# Mutating a minibinder against an archaeal nitroreductase domain protein

The target is a nitroreductase domain-containing protein from Archaea.

Target sequence: MKSKGEGMSKVQTNLTSRRTVYKFKEQNIPDEIIAEALEAASNAPCHKHTHPWRFYSIGNNTRKSLIPSISRLARIKSEKKKSNNVDADIQRAVSKIISAPVLFAITSKKSPDDDFREKEDYAASVCALHNMVLSFWDNGIGSLWSTGSITRDHETYRILGINPDEQEIIGFVRAGYPLSVPSVKKPSFQEVTSYLE

Starting minibinder sequence: SYEELEMAFENFEHAANVVIESLDNGDTGALEKQIEDLVENYAEFMKQFKKASGADQEEFSAKNDALLKELFDAMSPEEKEEIKRRLAQ

Predicted structure:
């Protein structure tokens, strides 16, 4: 049987090889590659052309402003689960945000009077987020989409200048050149496909 | 070979990072499956580790110790003992 990479288009290779990356080199990502990823994200499909997504590049000063909230949230979780090392949990949480070469918050427009519209807009915003991830991957850059408590915290909205009545943070994307790329076995598509005649 | 050992360690490392991320987020919906994957990948890493040269064992022993410390730091004492038991199989 041919290897996964033989005979596949660049798009198919990108889609099937992409892996979540948790640890990054300190190397900066060039601005033109970041702009390319934002362009890809902005071209996501969107029913009714609402374009419900927004992208927030989180620079170093803003990341520093998040540290008290990150630390507070990590301490609460660490103590609740009776962690072996509360300080390590806090340092790990802070390091994830501070050391990421690129950090984005992605939001989706809220529609409090129309649950279906909000669900469709959320789906479109996830498509935009995933386009960003795939664009990075095409350039050898790994990503992690995270939805931890810092992404839902009220102070995060305040610090980023996001009105929580109008927009929902659907997550953070951390990106960078990978320290390593795992080889991950995934379930066969046959396990999740039904053929109806 | 060194490449096979390195790949096995990287797969174990990835599985550990998945568990750590879930624990840090309080997301336990897939945690048991993630722990099963962790145990499986650790077993494969140990299989390759036991075949390796003394120099390669020294290198990857240090990497293994650091990764396990990171993993166990993220756990409660009860979780740590459970996972240690499963990894020892």
């Amino acid at each position: 049987m041919k290897s996964k990479g033989e005979g596949m288009s660049k798009v198919q290779t990108n889609l099937t090889s992409r892996r979540t990356v948790y640890k990054f080199k300190e190397q900066n990502i060039p601005d033109e590659i970041i702009a390319e990823a934002l362009e890809a994200a902005s071209n996501a499909p969107c029913h009714k052309h609402t374009h419900p997504w927004r992208f927030y590049s989180i620079g170093n000063n803003t990341r520093k402003s998040l540290i008290p909230s990150i630390s507070r949230l990590a301490r609460i979780k660490s103590e609740k689960k009776k962690s072996n090392n509360v300080d390590a949990d806090i340092q790990r949480a802070v390091s994830k945000i501070i050391s990421a070469p690129v950090l984005f918050a992605i939001t989706s427009k809220k529609s409090p009077d129309d649950d279906f519209r909000e669900k469709e807009d959320y789906a479109a915003s996830v498509c935009a987020l995933h386009n960003m991830v795939l664009s990075f991957w095409d350039n050898g850059i790994g990503s992690l989409w995270s939805t931890g408590s810092i992404t839902r915290d009220h102070e995060t909205y305040r610090i980023l200048g996001i009105n929580p009545d109008e927009q929902e943070i659907i997550g953070f994307v951390r990106a960078g050149y990978p320290l390593s790329v795992p080889s991950v076995k995934k379930p066969s598509f046959q396990e999740v496909t039904s053929y109806l005649e | 070979s060194y490449e096979e050992l390195e790949m096995a360690f990287e797969n174990f490392e990835h599985a550990a990072n998945v568990v750590i991320e879930s624990l840090d987020n309080g997301d336990t919906g897939a945690l048991e499956k993630q722990i099963e994957d962790l145990v499986e990948n650790y077993a494969e890493f140990m299989k390759q580790f036991k075949k390796a040269s003394g120099a390669d064992q020294e290198e990857f022993s240090a990497k293994n110790d650091a990764l396990l410390k990171e993993l166990f730091d993220a756990m409660s004492p009860e979780e740590k003992e459970e996972i240690k038991r499963r990894l020892a199989q």

All structures and binding outcomes here are computed predictions, not laboratory measurements.

## Helix 1 and the end of helix 3

Problem: In the starting design, our first incumbent, binder Glu21 rests against target Tyr22 and forms salt bridges with target Lys96 and Arg174. Binder Asn25 grazes target Lys77 and Gly148. What do E21R and N25L do together?

Solution: The design ranks far lower, and no reliable complex emerges. Arginine probably meets repulsion where glutamate finds opposite charges, though N25L may contribute.

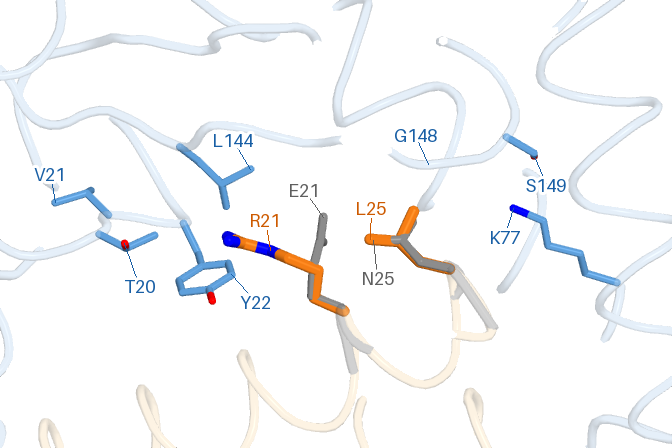
E21R and N25L overlaid on the incumbent's pose near target Tyr22, Lys77 and Gly148, with old side chains gray, new ones orange and target residues blue. The close-ups each come from a single predicted structure, whose polar contacts are dashed; the text follows the consensus of the predictions, so the two can differ.

Problem: Binder Ile20 leans on target Arg92, and binder Lys80 just reaches target Asn84. How do I20W and K80L fare?

Solution: The pair is predicted to be strongly deleterious, leaving the binder's placement uncertain. Tryptophan may be too bulky beside Arg92, but neither mutation is tested alone.

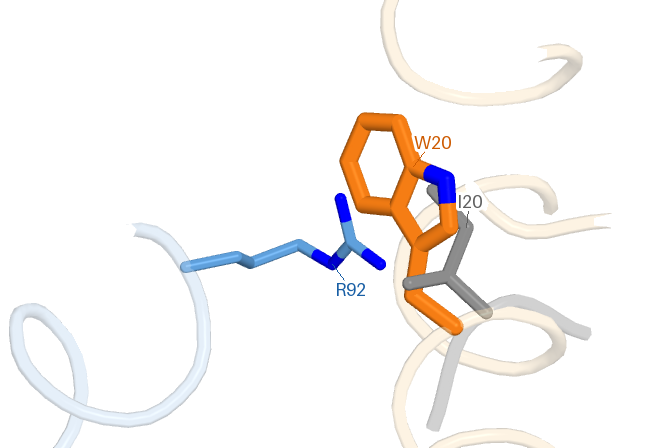
I20W beside target Arg92.

Problem: Binder Asp73 touches target Asn85 and Ala88, and its backbone hydrogen-bonds to target Ser83. The backbone of binder Met75 bonds to target Asn84. What follows from D73S and M75S?

Solution: The change is predicted to be neutral, so the incumbent stays. Ser73 hydrogen-bonds to target Arg92, while Ser75 only brushes target Lys81. Binder Ile20 loses Arg92, and binder Asp24 loses Lys81. The new bond may offset these losses.

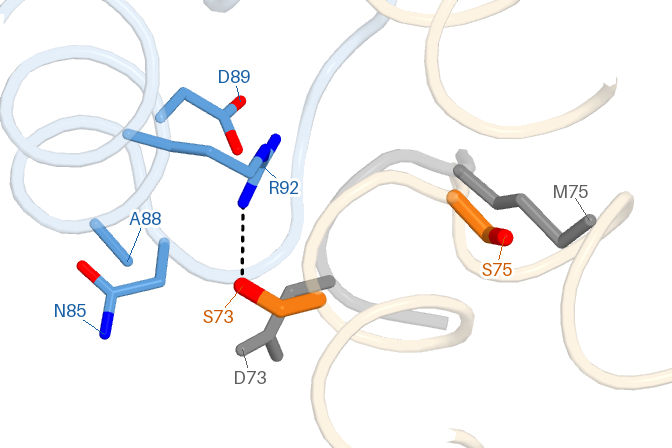
D73S and M75S with target Asn85, Ala88, Asp89 and Arg92.

Problem: Binder Asp24 forms salt bridges with target Lys81, Arg92 and Lys96, close to the like-charged target Asp89. What if D24Q accompanies M75L, in the loop bonded to target Asn84?

Solution: This design ranks far lower and cannot be placed with confidence. Losing an acid amid basic residues plausibly costs more than any relief from Asp89, although M75L may share the blame.

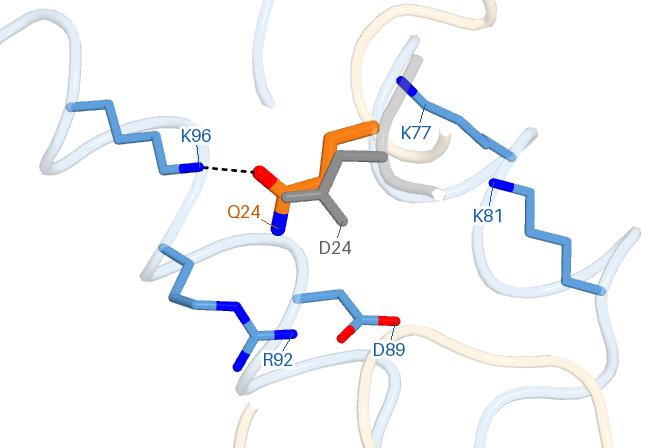
D24Q among target Lys81, Asp89, Arg92 and Lys96.

Problem: Binder His14 nestles against target Tyr22, Pro182 and Val184, while binder Ile20 meets target Arg92. Where do H14L and I20Q rank?

Solution: Far lower than the incumbent. No dependable pose is available, but leucine may fit poorly in place of a flat ring, and glutamine may pack less well along the arginine.

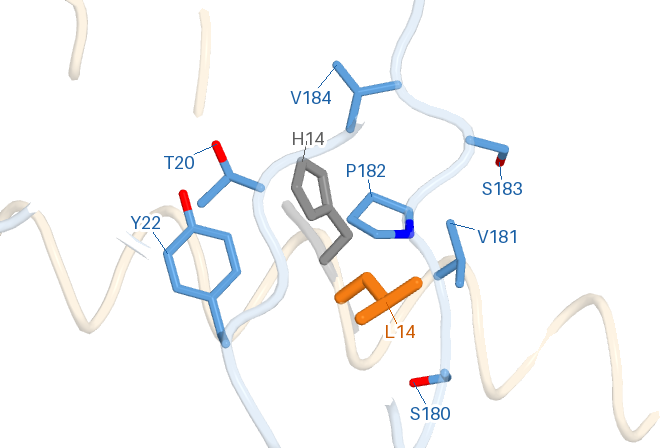
H14L with target Tyr22, Pro182 and Val184.

Problem: H14V changes the same histidine, and F72L changes a binder residue whose backbone bonds to target Asn84. What would you expect?

Solution: The mutations are predicted to be deleterious, with the binding geometry unresolved. Valine, like leucine, lacks histidine's ring and polar nitrogens, which may matter, but both designs carry a second mutation.

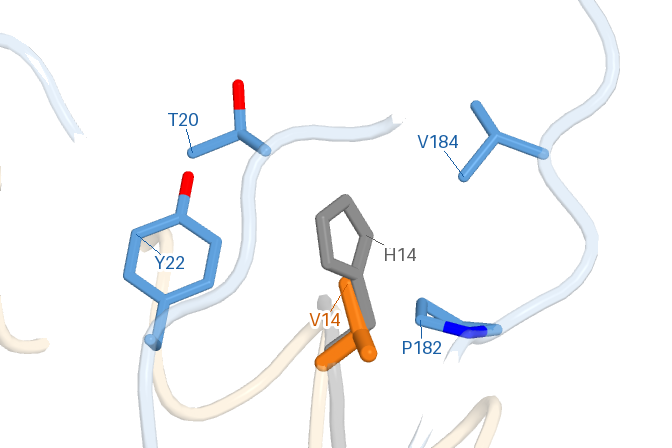
H14V with target Thr20, Tyr22, Pro182 and Val184.

Problem: Binder Leu23 lightly touches target Lys81, and binder Pro77, on helix 4, skims target Lys82 and Asn84. What comes of L23D with P77A?

Solution: The design ranks lower and yields no trustworthy pose. Such faint contacts explain little; perhaps these residues support the binder's own shape.

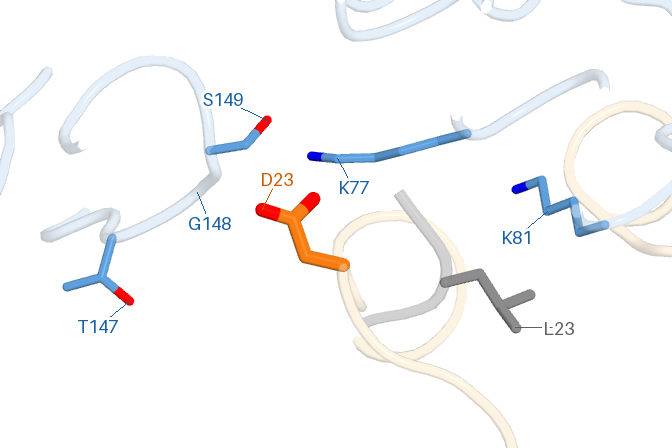
L23D overlaid on the incumbent's pose near target Lys77, Lys81 and Gly148.

## Helix 1 along target Tyr22 and Lys81

Problem: Binder Asn17 and Glu21 both lie against target Tyr22, and Glu21 pairs with target Lys96 and Arg174. What happens when N17Q lengthens one side chain and E21D shortens the other?

Solution: The design ranks higher and becomes the incumbent, carrying both mutations forward. Both residues still touch Tyr22, and Asp21 keeps Lys96 but not Arg174. Binder Asp73 gains a backbone-to-backbone hydrogen bond with target Asn85. The shorter acid may let the binder settle better, though the credit cannot be divided.

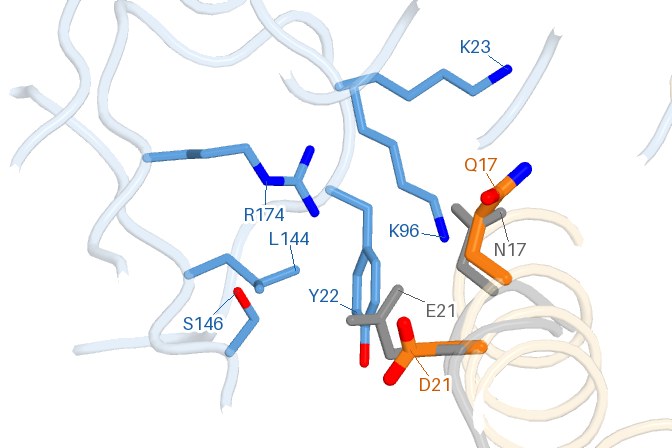
E21D and N17Q with target Tyr22, Lys23, Lys96 and Arg174.

Problem: Binder Val18 also contacts target Tyr22. How does V18I fare with D21L, which replaces the acid paired with target Lys96?

Solution: A strongly deleterious effect is predicted, without a credible bound arrangement. Leucine cannot form a salt bridge, so this result, like E21R, suggests that position 21 needs an acid. Isoleucine may also crowd the tyrosine.

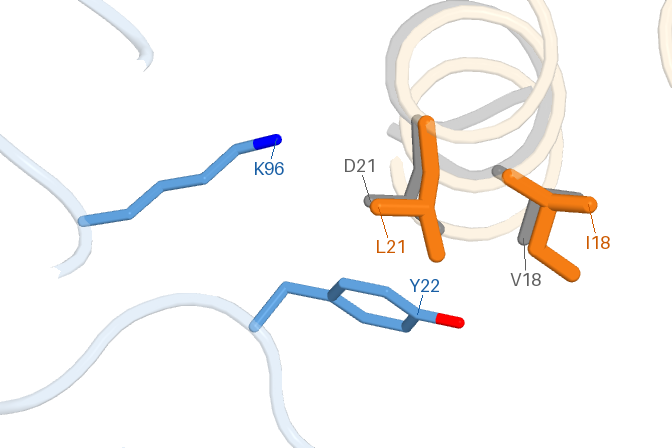
D21L and V18I beside target Tyr22 and Lys96.

Problem: Binder Glu10 sits against target Ser180, and binder Gln17 against target Tyr22. What do the nonpolar replacements E10I and Q17M bring?

Solution: The rank is about level, and neither is kept. Ile10 touches target Ser180 and Pro182, while Met17 touches target Tyr22 and Lys23. Binder Glu13 replaces binder Glu70 as the partner of Lys23, and binder Asp73 loses its backbone bonds to target Ser83 and Asn85. Gains and losses may cancel.

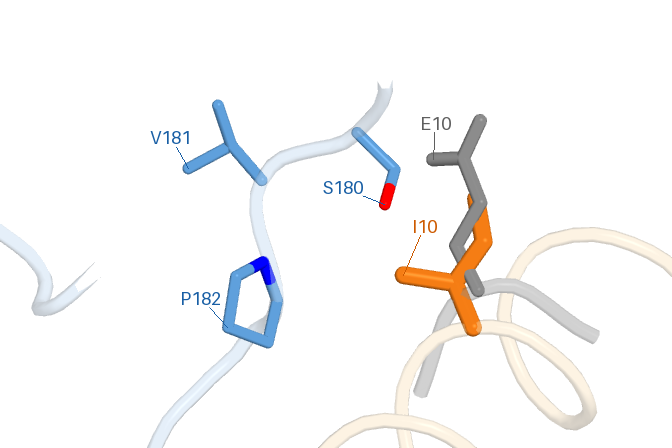
E10I with target Ser180, Val181 and Pro182.

Problem: In the incumbent, the backbone of binder Leu23 hydrogen-bonds to target Lys81. What does L23I do alone?

Solution: It is predicted to be deleterious. Ile23 presses against Lys81 instead of bonding to it, and binder Asp73 loses its backbone bond to target Asn85. Branching nearer the backbone may shift how the helix sits.

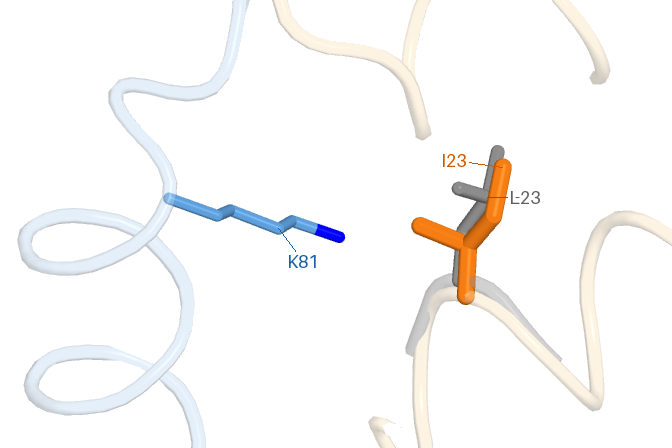
L23I next to target Lys81.

Problem: Binder Val18 lies against target Tyr22. How does V18F, placing a ring beside a ring, rank?

Solution: It ranks lower, and its position on the target is uncertain. The space probably suits a small side chain, consistent with the design containing V18I.

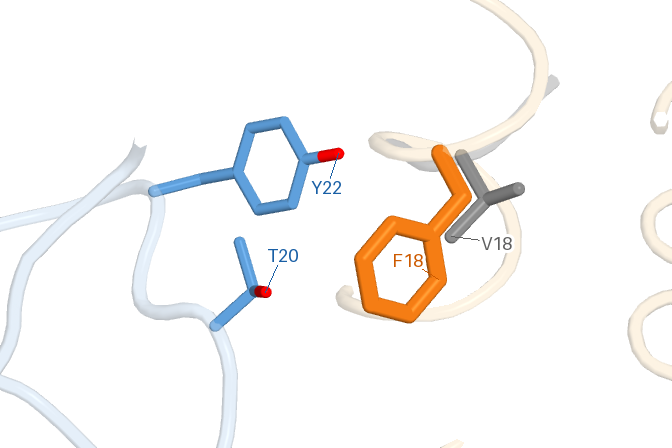
V18F near target Thr20 and Tyr22.

## The target's Asn84 and Pro182 loops and their surroundings

Problem: Binder Leu23 bonds through its backbone to target Lys81, while binder Phe72 now only grazes target Asn84. What is the effect of L23Y and F72N?

Solution: The pair is predicted to be highly deleterious, and no convincing complex forms. Both hydrophobic residues may help hold the binder's helices together, a role their replacements could fill poorly.

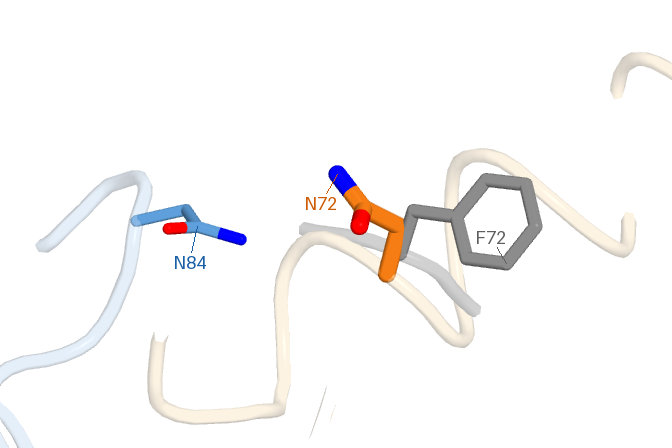
F72N near target Asn84.

Problem: Binder Lys80, on helix 4, makes only glancing contact with target Asn84. What does the charge reversal K80E do?

Solution: K80E is predicted to be beneficial and joins the incumbent. Glu80 hydrogen-bonds to Asn84, which also gains bonds from the backbones of binder Phe72 and Met75, and packing from binder Pro77. The carboxylate probably accepts a bond from the asparagine's amide, helping this part of the binder close around it.

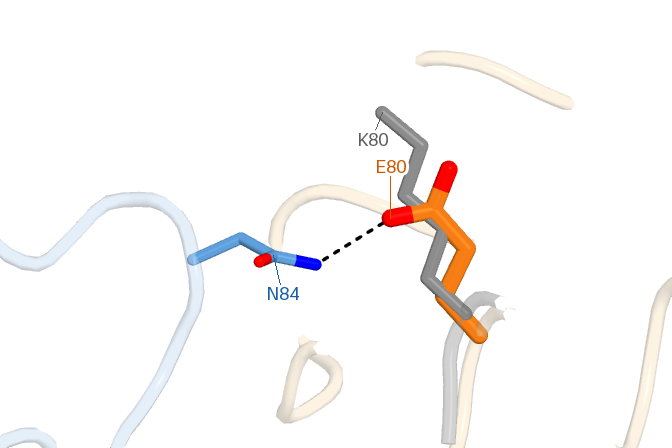
K80E beside target Asn84.

Problem: Binder Leu23 now just brushes target Lys81, and binder Asp24 pairs with target Lys81, Arg92 and Lys96. Where do L23V and D24E land?

Solution: The design ranks far lower. Val23 contacts Lys81, while Glu24 loses that salt bridge, keeps the others and stays near target Asp89. Binder Ser76 loses contact with target Lys82. The neutral D73S and M75S design also loses the Lys81 bridge, so branching at 23 or the longer acid's fit may matter more.

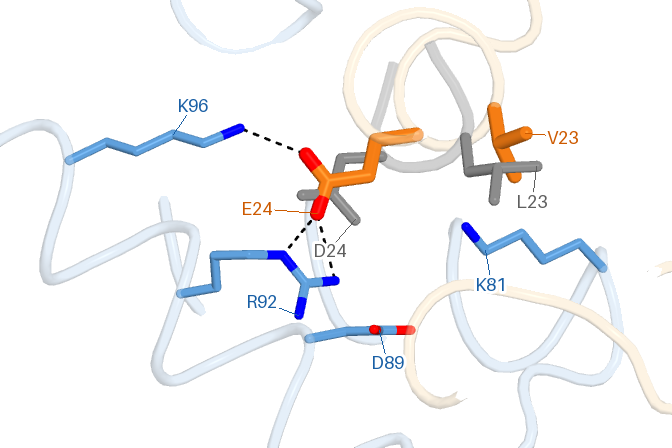
D24E and L23V with target Lys81, Asp89, Arg92 and Lys96.

Problem: Binder Glu10 touches target Ser180, and binder Gln17 now touches target Tyr22 and Lys23. What if E10I comes with Q17N, restoring the starting asparagine?

Solution: The combination is predicted to be strongly beneficial and becomes the incumbent. Ile10 contacts target Ser180 and Pro182, while Asn17 keeps only Tyr22. Nonpolar packing against proline plausibly helps, but E10I is neutral alongside Q17M in an earlier incumbent, so it cannot take sole credit.

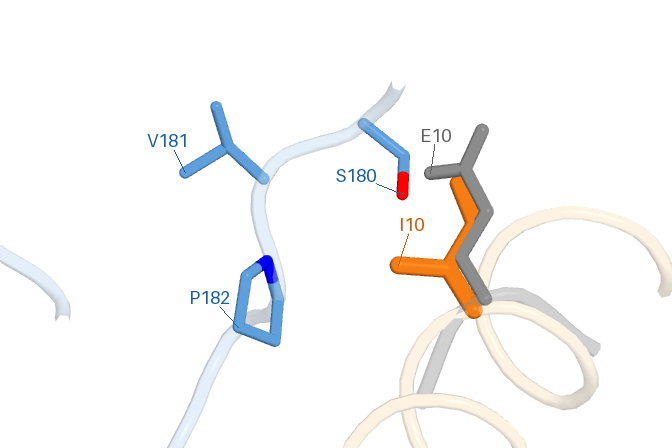
E10I alongside target Ser180, Val181 and Pro182.

Problem: The backbone of binder Phe72 hydrogen-bonds to target Asn84. What does the added hydroxyl of F72Y change?

Solution: The mutation is predicted to be neutral, and the incumbent stays. Tyr72 makes the same backbone bond, and its ring presumably preserves the packing of phenylalanine.

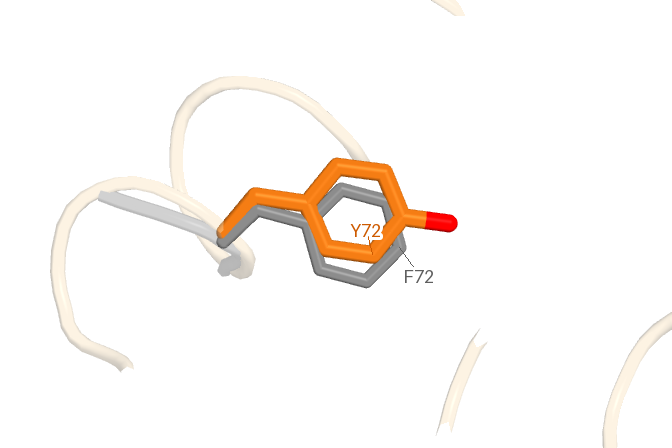
F72Y, with no target residue close enough to be drawn.

## The whole interface

The best design carries E10I, E21D and K80E. It ranks far higher than the start, and its interface is predicted with confidence.

Final sequence: SYEELEMAFINFEHAANVVIDSLDNGDTGALEKQIEDLVENYAEFMKQFKKASGADQEEFSAKNDALLKELFDAMSPEEEEEIKRRLAQ

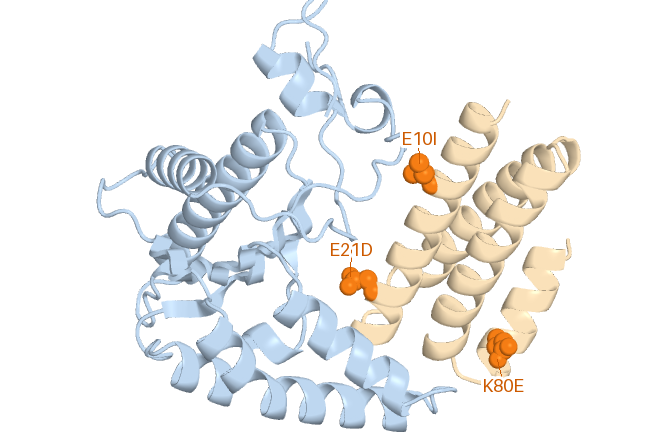
The final complex, with the target pale blue, the binder pale orange and side chains that differ from the start as orange spheres.

What does this target want from a binder? On helix 1, the predictions favor short acids facing its basic residues: binder Asp21 at target Lys96, and binder Asp24 at target Lys81, Arg92 and Lys96. Around target Tyr22 they favor binder His14, a small Val18 and an amide at 17. Binder Ile10 against target Pro182 is favored together with Asn17, and binder Ile20 supplies packing against target Arg92.

At the target's Asn84 loop, the predictions favor backbone hydrogen bonds from binder residues 72 to 75, supported by an acceptor, Glu80. Binder position 72 tolerates phenylalanine or tyrosine, and position 23 does best as leucine.

The predictions argue against a large ring at binder position 18 and isoleucine at 23. With less certainty, because the mutations come in pairs, they also disfavor removing the charge at 21 or 24, lengthening Asp24, replacing Ile20, and losing the ring at 14 or 72.